Interviewer: An aspartate on a helix of our target, a bacterial barstar (barnase inhibitor) domain-containing protein, lies close to both a positive and a negative side chain of the starting antibody Fv.

The target is: MKRKEITINGDNFNDADGFRNEINRVLTIGEGSTWMTWYNLDAFNDFLHGGFGVHEYGEPIKLIWENANKSKNVLGHKAATSYYENILKRCHPKNRTKLNELLENAKQEKGDTLFDIIIHIIKEHEDIELLLR

The starting design is: VH: EVQLVQSGAEVKKPGESLKISCKGSGYLYILLVMGWVRQMPGKGLEWMGLILFGDLDAEYSPSFQGQVTISADKSITTAYLQWSSLKASDTAMYYCARRPEDSPKILVSWGQGTLVTVSS VL: DIVMTQTPLSSPVTLGQPASISCRSSQSLVDSDGYTLLSWLQQRPGQPPRLLIYEASNRASGVPDRFSGSGAGTDFTLKISRVEAEDVGVYYCMQTLEDPHTFGGGTKVEIK

Co-folded model of the target and the binder:
């Protein structure tokens, strides 16, 4: 296999803000402050495509997630709750009903965690091999 | 570098139908909002409308209402722009653009464009 | 419809010198939450539009700091502090306060 290896280290973060910092560290070449304000996962998805100094746009990579079990816990339903609350501040009005359903599910520790959402995004990239450790 | 991938250029005759596409990889479909913008040859940009992938509801600019159909397939995160009967005046470049889920009033990512040429 | 008026239509500039583009809306672009819904787009020759500035003054991700937006209400300005060869293209302002969204007529920036 000739894929560039990029490591997300689960030991480096304890919440969603820490995850954002880790992603900026490993997928960009010091552009972290420019990207520190993402509240949705669109910027994360953009970084996965490449072109931010670590891998070229569309370059196949192997993404290694160390200590993923910790990440599952710290990016749980509470993190998902905060994610949906932030989106609801400015989302399209027609999306509010569905977003409120997702938010209420997350508050009851039901539905996808933030970790689940992030993994789903990564798996939509055919050029990324994901390894959870 | 293009984050939305549109279907290829089309050459058509008046009266023919056409469906062009725009695919976004990795976006969460439930909150995906995709707009369509027309640019006639040598002219500026015109807003056509958008589609909300969550409920598959389309909104149209009044001048395009009834002139085109905007639709989507959420399973492959793809938006469509469709004509039942093309006119020569439909000759233009058509762009899709994505609105962020936390600020649906900003066009952050743009497709590469689909050139549609309609001539007899 | 909100009318967006851009000036100038063409802005030939010497490489390395500043450029300034004006956009005026027919009504205030401030929404009920206090956000100013004015964006600036760049379209390089043969390329799709690219977001430069949102909410009047915020640079989009990856946009160099030589681009700046200012203004409030109905009068807005895009400035390029030192024009580079890659800045050649057409610049559009866009309002997203009301449907239909509307664009300015564009300003062509070119090197003289």
């Amino acid at each position: 296999m000739k894929r560039k290896e990029i490591t997300i280290n689960g030991d480096n973060f304890n919440d969603a803000d820490g995850f954002r910092n880790e992603i900026n560290r490993v997928l960009t070449i010091g552009e972290g402050s420019t990207w520190m304000t993402w509240y949705n996962l669109d910027a994360f998805n953009d970084f996965l495509h490449g072109g931010f100094g670590v891998h070229e746009y569309g370059e196949p990579i192997k993404l290694i997630w160390e200590n993923a079990n910790k990440s599952k816990n710290v990016l749980g339903h509470k993190a998902a709750t905060s994610y949906y609350e932030n989106i609801l501040k400015r989302c399209h009005p027609k999306n509010r009903t569905k977003l409120n359903e997702l938010l209420e599910n997350a508050k009851q520790e039901k539905g996808d965690t933030l970790f689940d959402i992030i993994i789903h995004i990564i798996k939509e990239h055919e050029d990324i091999e994901l390894l959870l450790r | 570098e293009v984050q939305l991938v549109q279907s290829g250029a089309e050459v058509k005759k008046p009266g023919e139908s056409l469906k062009i596409s725009c695919k976004g990889s990795g976006y969460l479909y439930i909150l995906l909002v995709m707009g369509w913008v027309r640019q006639m040859p040598g002219k500026g940009l015109e807003w056509m409308g958008l589609i909300l992938f969550g409920d598959l509801d389309a909104e149209y600019s009044p001048s395009f209402q009834g002139q085109v159909t905007i639709s989507a397939d959420k399973s492959i995160t793809t938006a469509y722009l469709q004509w039942s009967s093309l006119k020569a005046s439909d000759t233009a470049m058509y762009y899709c653009a994505r609105r962020p889920e936390d600020s649906p009033k900003i066009l952050v990512s743009w497709g590469q464009g689909t050139l549609v040429t309609v001539s007899s | 419809d909100i009318v967006m008026t851009q000036t100038p239509l063409s802005s030939p500039v010497t490489l390395g010198q500043p450029a300034s583009i004006s956009c005026r809306s027919s009504q205030s672009l401030v929404d009920s939450d206090g956000y100013t819904l004015l964006s600036w787009l760049q379209q390089r020759p043969g390329q799709p539009p690219r977001l430069l500035i949102y909410e009047a003054s915020n640079r989009a991700s990856g946009v160099p700091d030589r681009f700046s937006g200012s203004g409030a209400g109905t009068d807005f300005t895009l400035k390029i502090s030192r024009v580079e060869a890659e800045d050649v293209g057409v610049y559009y302002c866009m309002q997203t306060l009301e449907d239909p969204h509307t664009f300015g007529g564009g300003t062509k920036v070119e090197i003289k």

How do they meet?

Designer: That aspartate, D42, forms a salt bridge with HC R98 and sits near HC E101, both in CDR-H3. CDR-H1 lies against N45, K98, L99 and I117, acidic CDR-H2 residues pair with K94, and LC E55 pairs with R90. HC and LC mark the binder's heavy and light chains, each numbered sequentially, and unmarked residues are the target's. Every structure and outcome here comes from computation, not from measurement.

Interviewer: What happens with HC E101A+D102Q+S103Y+P104G, in CDR-H3?

Designer: It ranks about level with the start, which remains the working design. HC A101 removes the like charge beside D42 but gives up a hydrogen bond to Y83. HC Q102 hydrogen-bonds to the N40 backbone, HC Y103 rests against N40 and R90, and HC G104 trades proline's packing for a backbone hydrogen bond with R90. Gains and losses may cancel.

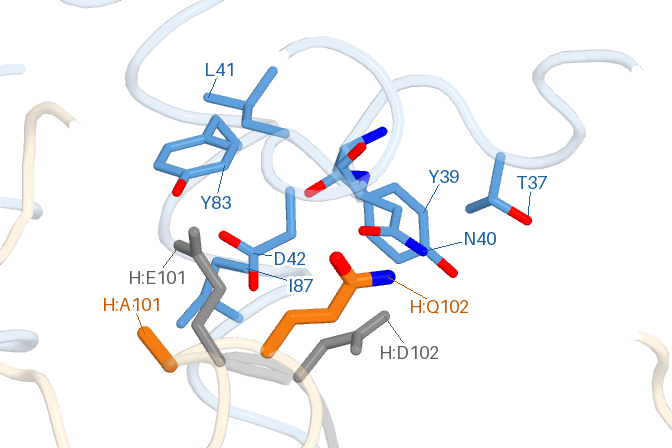
HC D102Q and E101A near N40, D42 and Y83, with old side chains gray, new ones orange and target residues blue. In every panel, a dashed line is a polar contact in that particular model; the discussion ignores those that don't recur across predictions.

Interviewer: And HC L28I, in CDR-H1?

Designer: Predicted binding is essentially unchanged, so leucine stays. Isoleucine keeps the contact with I117 and adds Y83, suggesting that this hydrophobic patch accepts either shape.

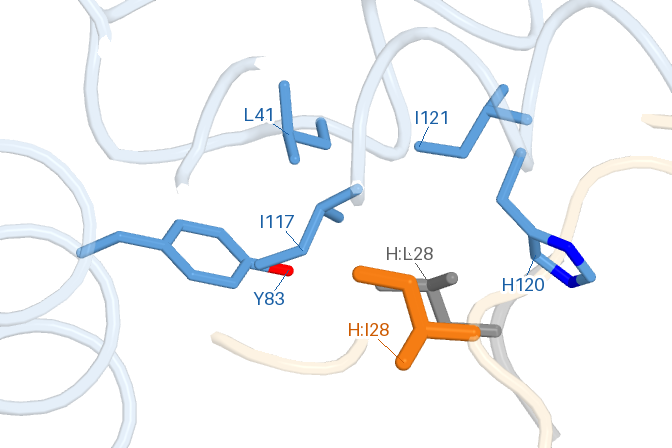
HC L28I beside Y83, I117 and I121.

Interviewer: What about HC P100G, in CDR-H3?

Designer: It scores about the same and is not kept. Proline only grazes N40 and D42, and glycine grazes D42, so there is little direct contact to lose.

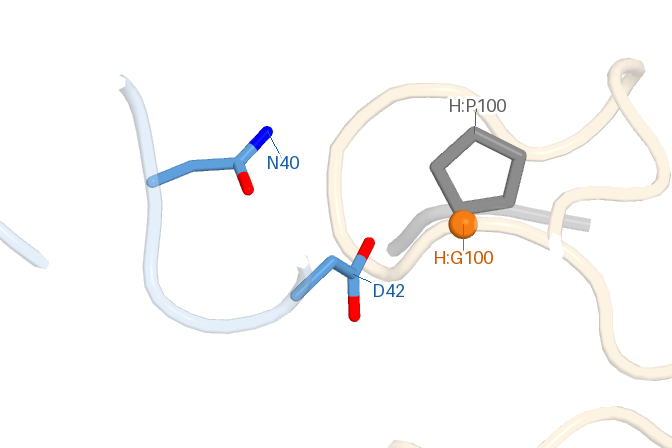
HC P100G near N40 and D42.

Interviewer: How does HC G26R fare in CDR-H1?

Designer: The predicted effect is neutral, and glycine stays. Arginine turns a faint contact with E124 into a salt bridge. The cost of desolvating and ordering a long side chain may offset that pairing.

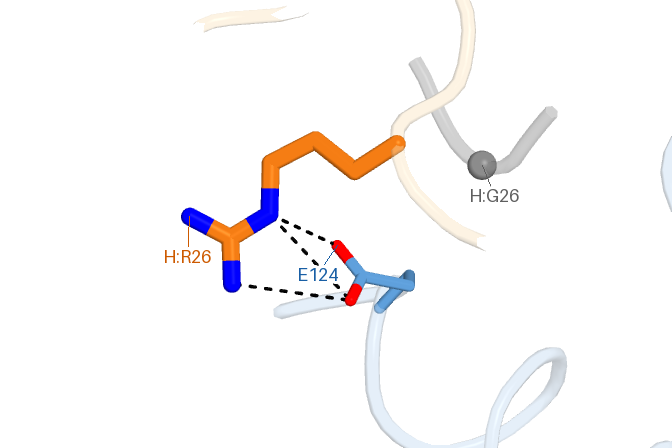
HC G26R beside E124, with the old binder laid onto the new pose.

Interviewer: And HC V33I, in the same loop?

Designer: It is predicted to boost binding and becomes the working design. Valine only brushes N95, whereas isoleucine, one carbon larger, settles against H92. It probably fills space that valine leaves open.

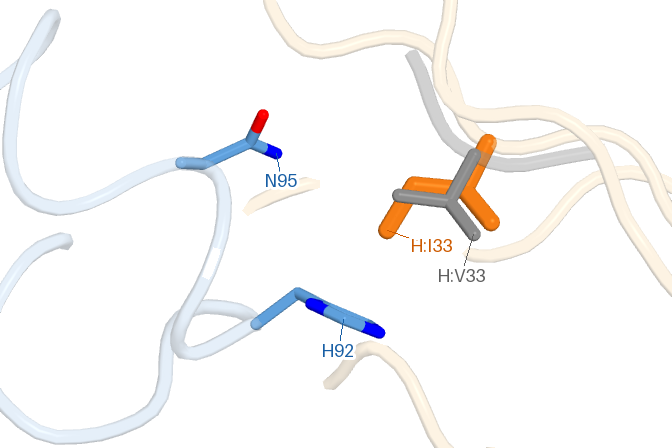
HC V33I near H92 and N95.

Interviewer: On that background, what does HC E101A+D102S+S103Y+P104G do?

Designer: It ties with the working design and is set aside. Alanine again removes the charge conflict at D42, HC S102 meets I87, and HC Y103 hydrogen-bonds to N40, but glycine loses proline's fit against R90, C91 and H92. Removing the acid brings no net gain in this combination either.

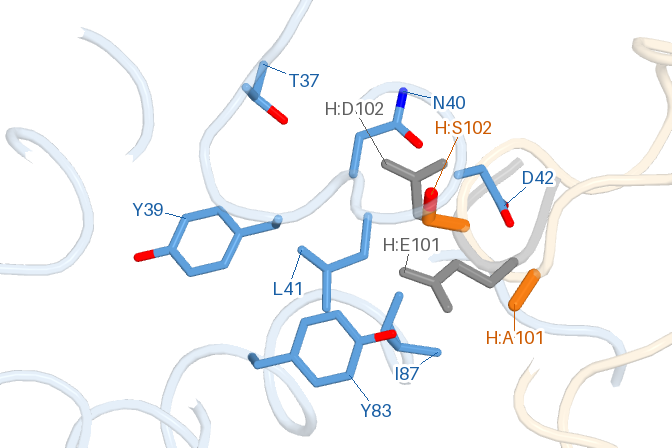
HC E101A and D102S near N40, D42 and I87.

Interviewer: What about HC L31R+P100I+E101D + LC Y54W?

Designer: This mutant ranks worse and is dropped. Beforehand, HC L31 in CDR-H1 lies against N95 and L99, HC P100 and HC E101 sit near D42, and framework residue LC Y54 has no stable contact. The mutant cannot be placed reliably on the target, so contacts cannot explain the result.

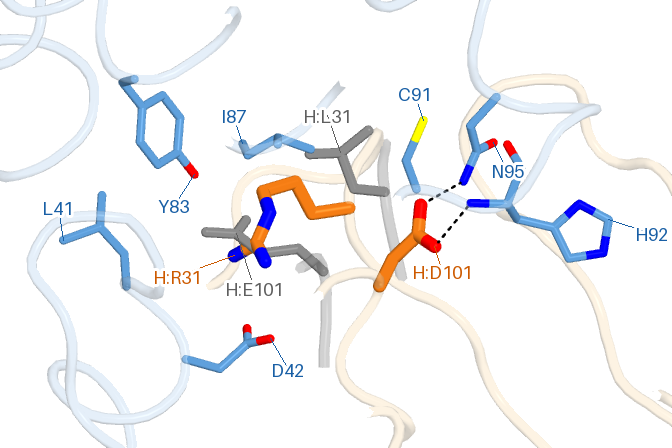
HC E101D and L31R with D42, I87 and N95.

Interviewer: And HC I30Y+R99Y+P100Y+E101R?

Designer: It is predicted to bind far better and becomes the working design. HC R101 replaces the like charge beside D42 with a salt bridge, close packing and a hydrogen bond from its own backbone. HC Y100 covers N40 and D42, where proline hardly reaches. In CDR-H1, HC Y30 lies against K98 and L102, replacing isoleucine's glancing contacts, while HC Y99 only skims D42. The charge reversal is a plausible driver, but this mutant alone cannot divide the credit.

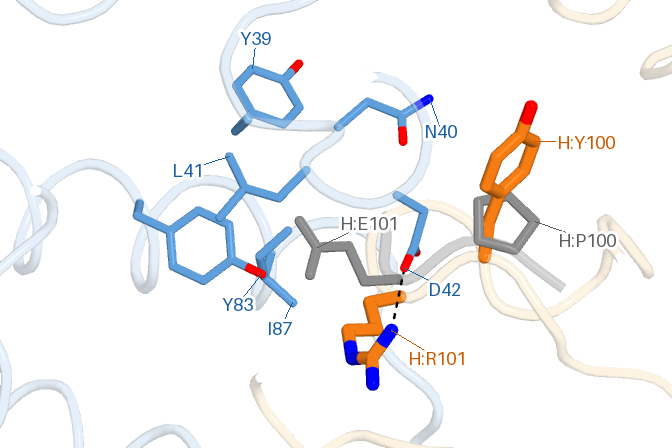
HC E101R and P100Y near N40, D42 and Y83.

Interviewer: What comes of HC Y30V+Y100P+R101E+P104G?

Designer: It scores far below the working design and is discarded. HC E101 hydrogen-bonds to Y83 but puts negative charge back beside D42. HC V30 keeps K98 and loses L102, while HC P100 and HC G104 retain only faint contacts. Repulsion and thinner packing may both contribute.

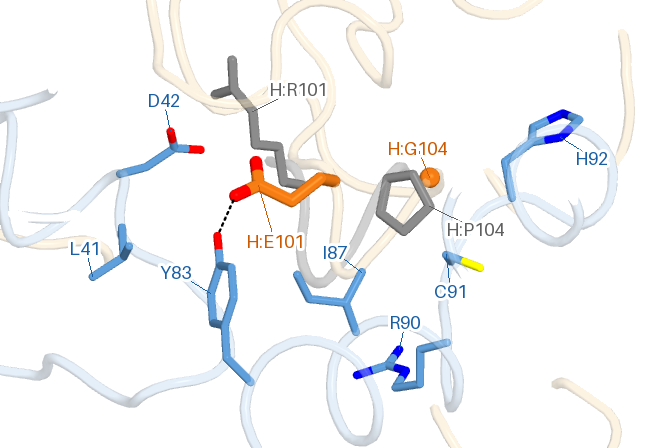
HC R101E and P104G near D42, R90 and H92.

Interviewer: And HC Y30V+G54H+Y100P+D102S?

Designer: The predicted effect is negative, so the working design stands. HC H54, in CDR-H2, gains a hydrogen bond to the K94 backbone and contact with K98. However, the tyrosines' packing against L102, N40 and D42 goes, and HC S102 keeps I87 but loses Y39 and N40. The fall is smaller than the previous mutant's, possibly because HC R101 remains.

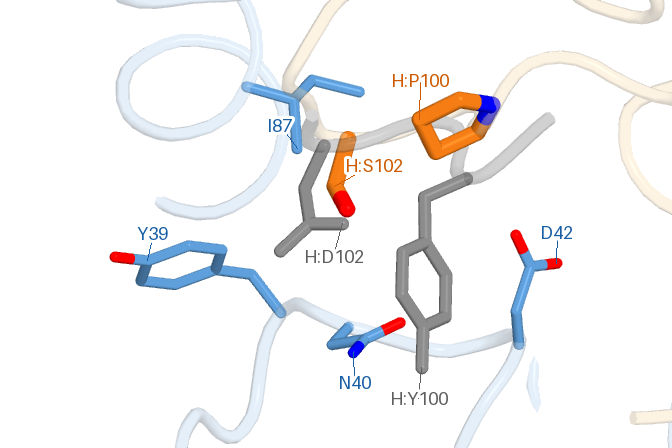
HC D102S and Y100P near Y39, N40, D42 and I87.

Interviewer: How about HC Y30V+Y100P+R101E+K105G?

Designer: It ranks far worse and is not kept. Both tyrosines give way to marginal contacts, and glutamate again faces D42, although it hydrogen-bonds to Y83 and the L41 backbone. HC G105 merely brushes H92, where lysine has no steady partner. The pose also shifts, and HC Y27 loses contacts with D42, H120 and I121. The new hydrogen bonds apparently cannot make up for all this.

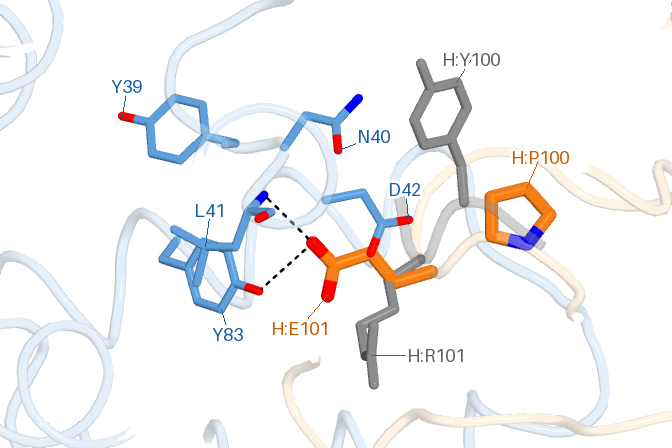
HC R101E and Y100P near L41, D42 and Y83.

Interviewer: What does HC S103G do in CDR-H3?

Designer: It leaves the ranking about where it is, and serine stays. A hydrogen bond to R90 is exchanged for one between the glycine and H92 backbones. With other contacts coming and going, it looks like an even trade.

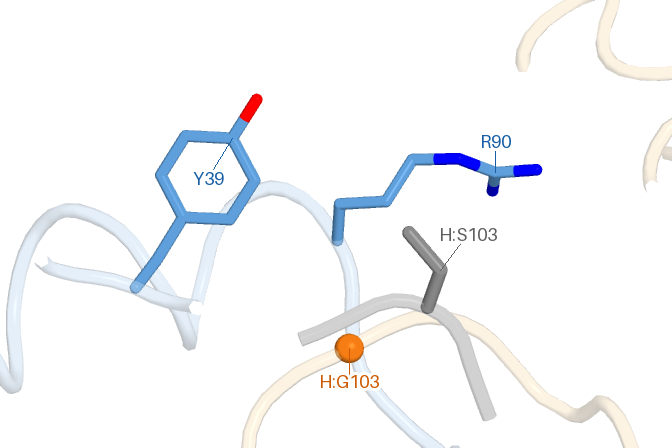
HC S103G near Y39 and R90.

Interviewer: And HC L31Y+E59L+P104E + LC E55S?

Designer: That is predicted to diminish binding sharply, so it is dropped. HC L59 loses the salt bridge to K94 and hydrogen bond to H92, and LC S55, in CDR-L2, loses the salt bridge to R90. HC E104 keeps H92 but not proline's contact with R90 and C91. HC Y31 adds Y84 alongside L99. Losing partners for the target's basic patch is a likely cause, though no mutation is isolated.

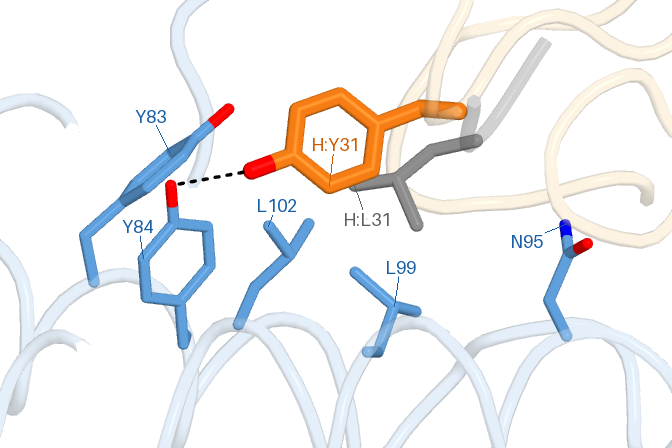
HC L31Y near Y84, N95 and L99.

Interviewer: What about HC R101L alone?

Designer: It is predicted to bind far worse, and arginine stays. Leucine preserves the backbone hydrogen bond to D42 but loses the salt bridge and side-chain packing. This single mutation shows that the arginine itself matters. Since leucine is uncharged, simply avoiding repulsion appears insufficient, which also fits the alanine mutants.

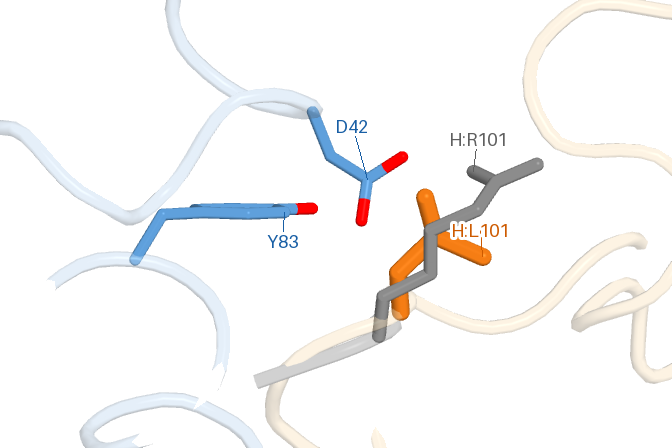
HC R101L beside D42 and Y83.

Interviewer: And HC E59D, in CDR-H2?

Designer: It scores level with the working design and is not adopted. The shorter acid loses the hydrogen bond to H92 but still pairs with K94, suggesting that this hydrogen bond is dispensable.

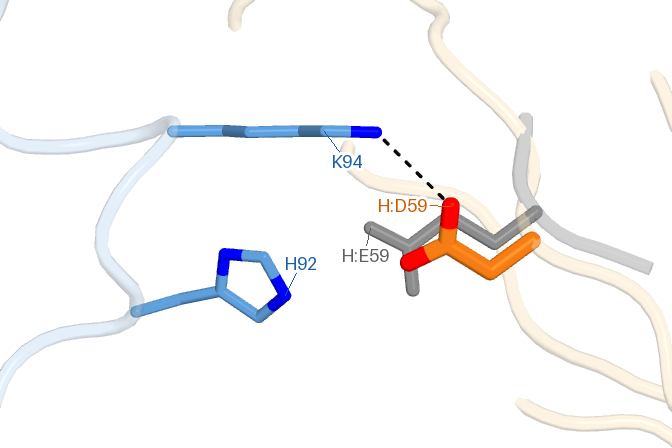
HC E59D near H92 and K94.

Interviewer: Which design comes out best overall?

Designer: The one carrying HC I30Y+V33I+R99Y+P100Y+E101R, with LC unchanged. It ranks far better than the start, and its interface is predicted with confidence.

Its sequence is: VH: EVQLVQSGAEVKKPGESLKISCKGSGYLYYLLIMGWVRQMPGKGLEWMGLILFGDLDAEYSPSFQGQVTISADKSITTAYLQWSSLKASDTAMYYCARYYRDSPKILVSWGQGTLVTVSS VL: DIVMTQTPLSSPVTLGQPASISCRSSQSLVDSDGYTLLSWLQQRPGQPPRLLIYEASNRASGVPDRFSGSGAGTDFTLKISRVEAEDVGVYYCMQTLEDPHTFGGGTKVEIK

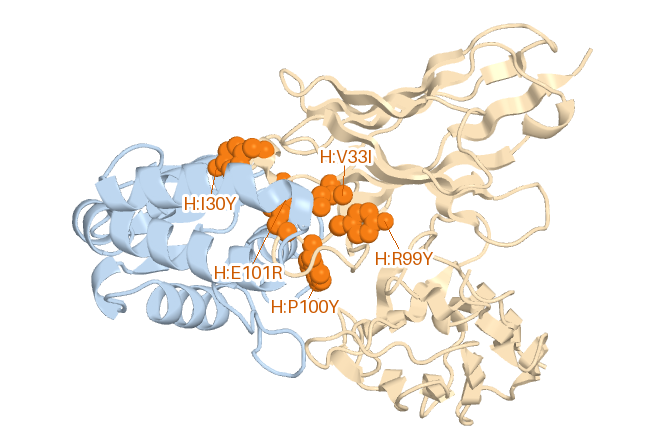
The final complex, with the target pale blue, the binder pale orange and side chains that differ from the start as orange spheres.

Interviewer: So what does this target want from a binder?

Designer: The predictions most clearly favor positive charge at D42, supplied by arginine at HC 101 alongside HC R98. They also favor isoleucine over valine at HC 33, against H92. Tyrosines at HC 30 and HC 100 appear to suit the surfaces around L102 and N40, although their gains come only in combination with other mutations.

The basic patch seems to prefer acids, with HC D57 and either glutamate or aspartate at HC 59 facing K94, and LC E55 facing R90. HC Y27, HC L28 and HC L31 provide aromatic and aliphatic packing on the target's helices, with isoleucine also tolerated at HC 28.

The predictions argue against an acid or leucine at HC 101, and against combinations that remove both tyrosines or the acidic partners of R90 and K94. An extra salt bridge is no guarantee either, as the one to E124 brings no predicted gain.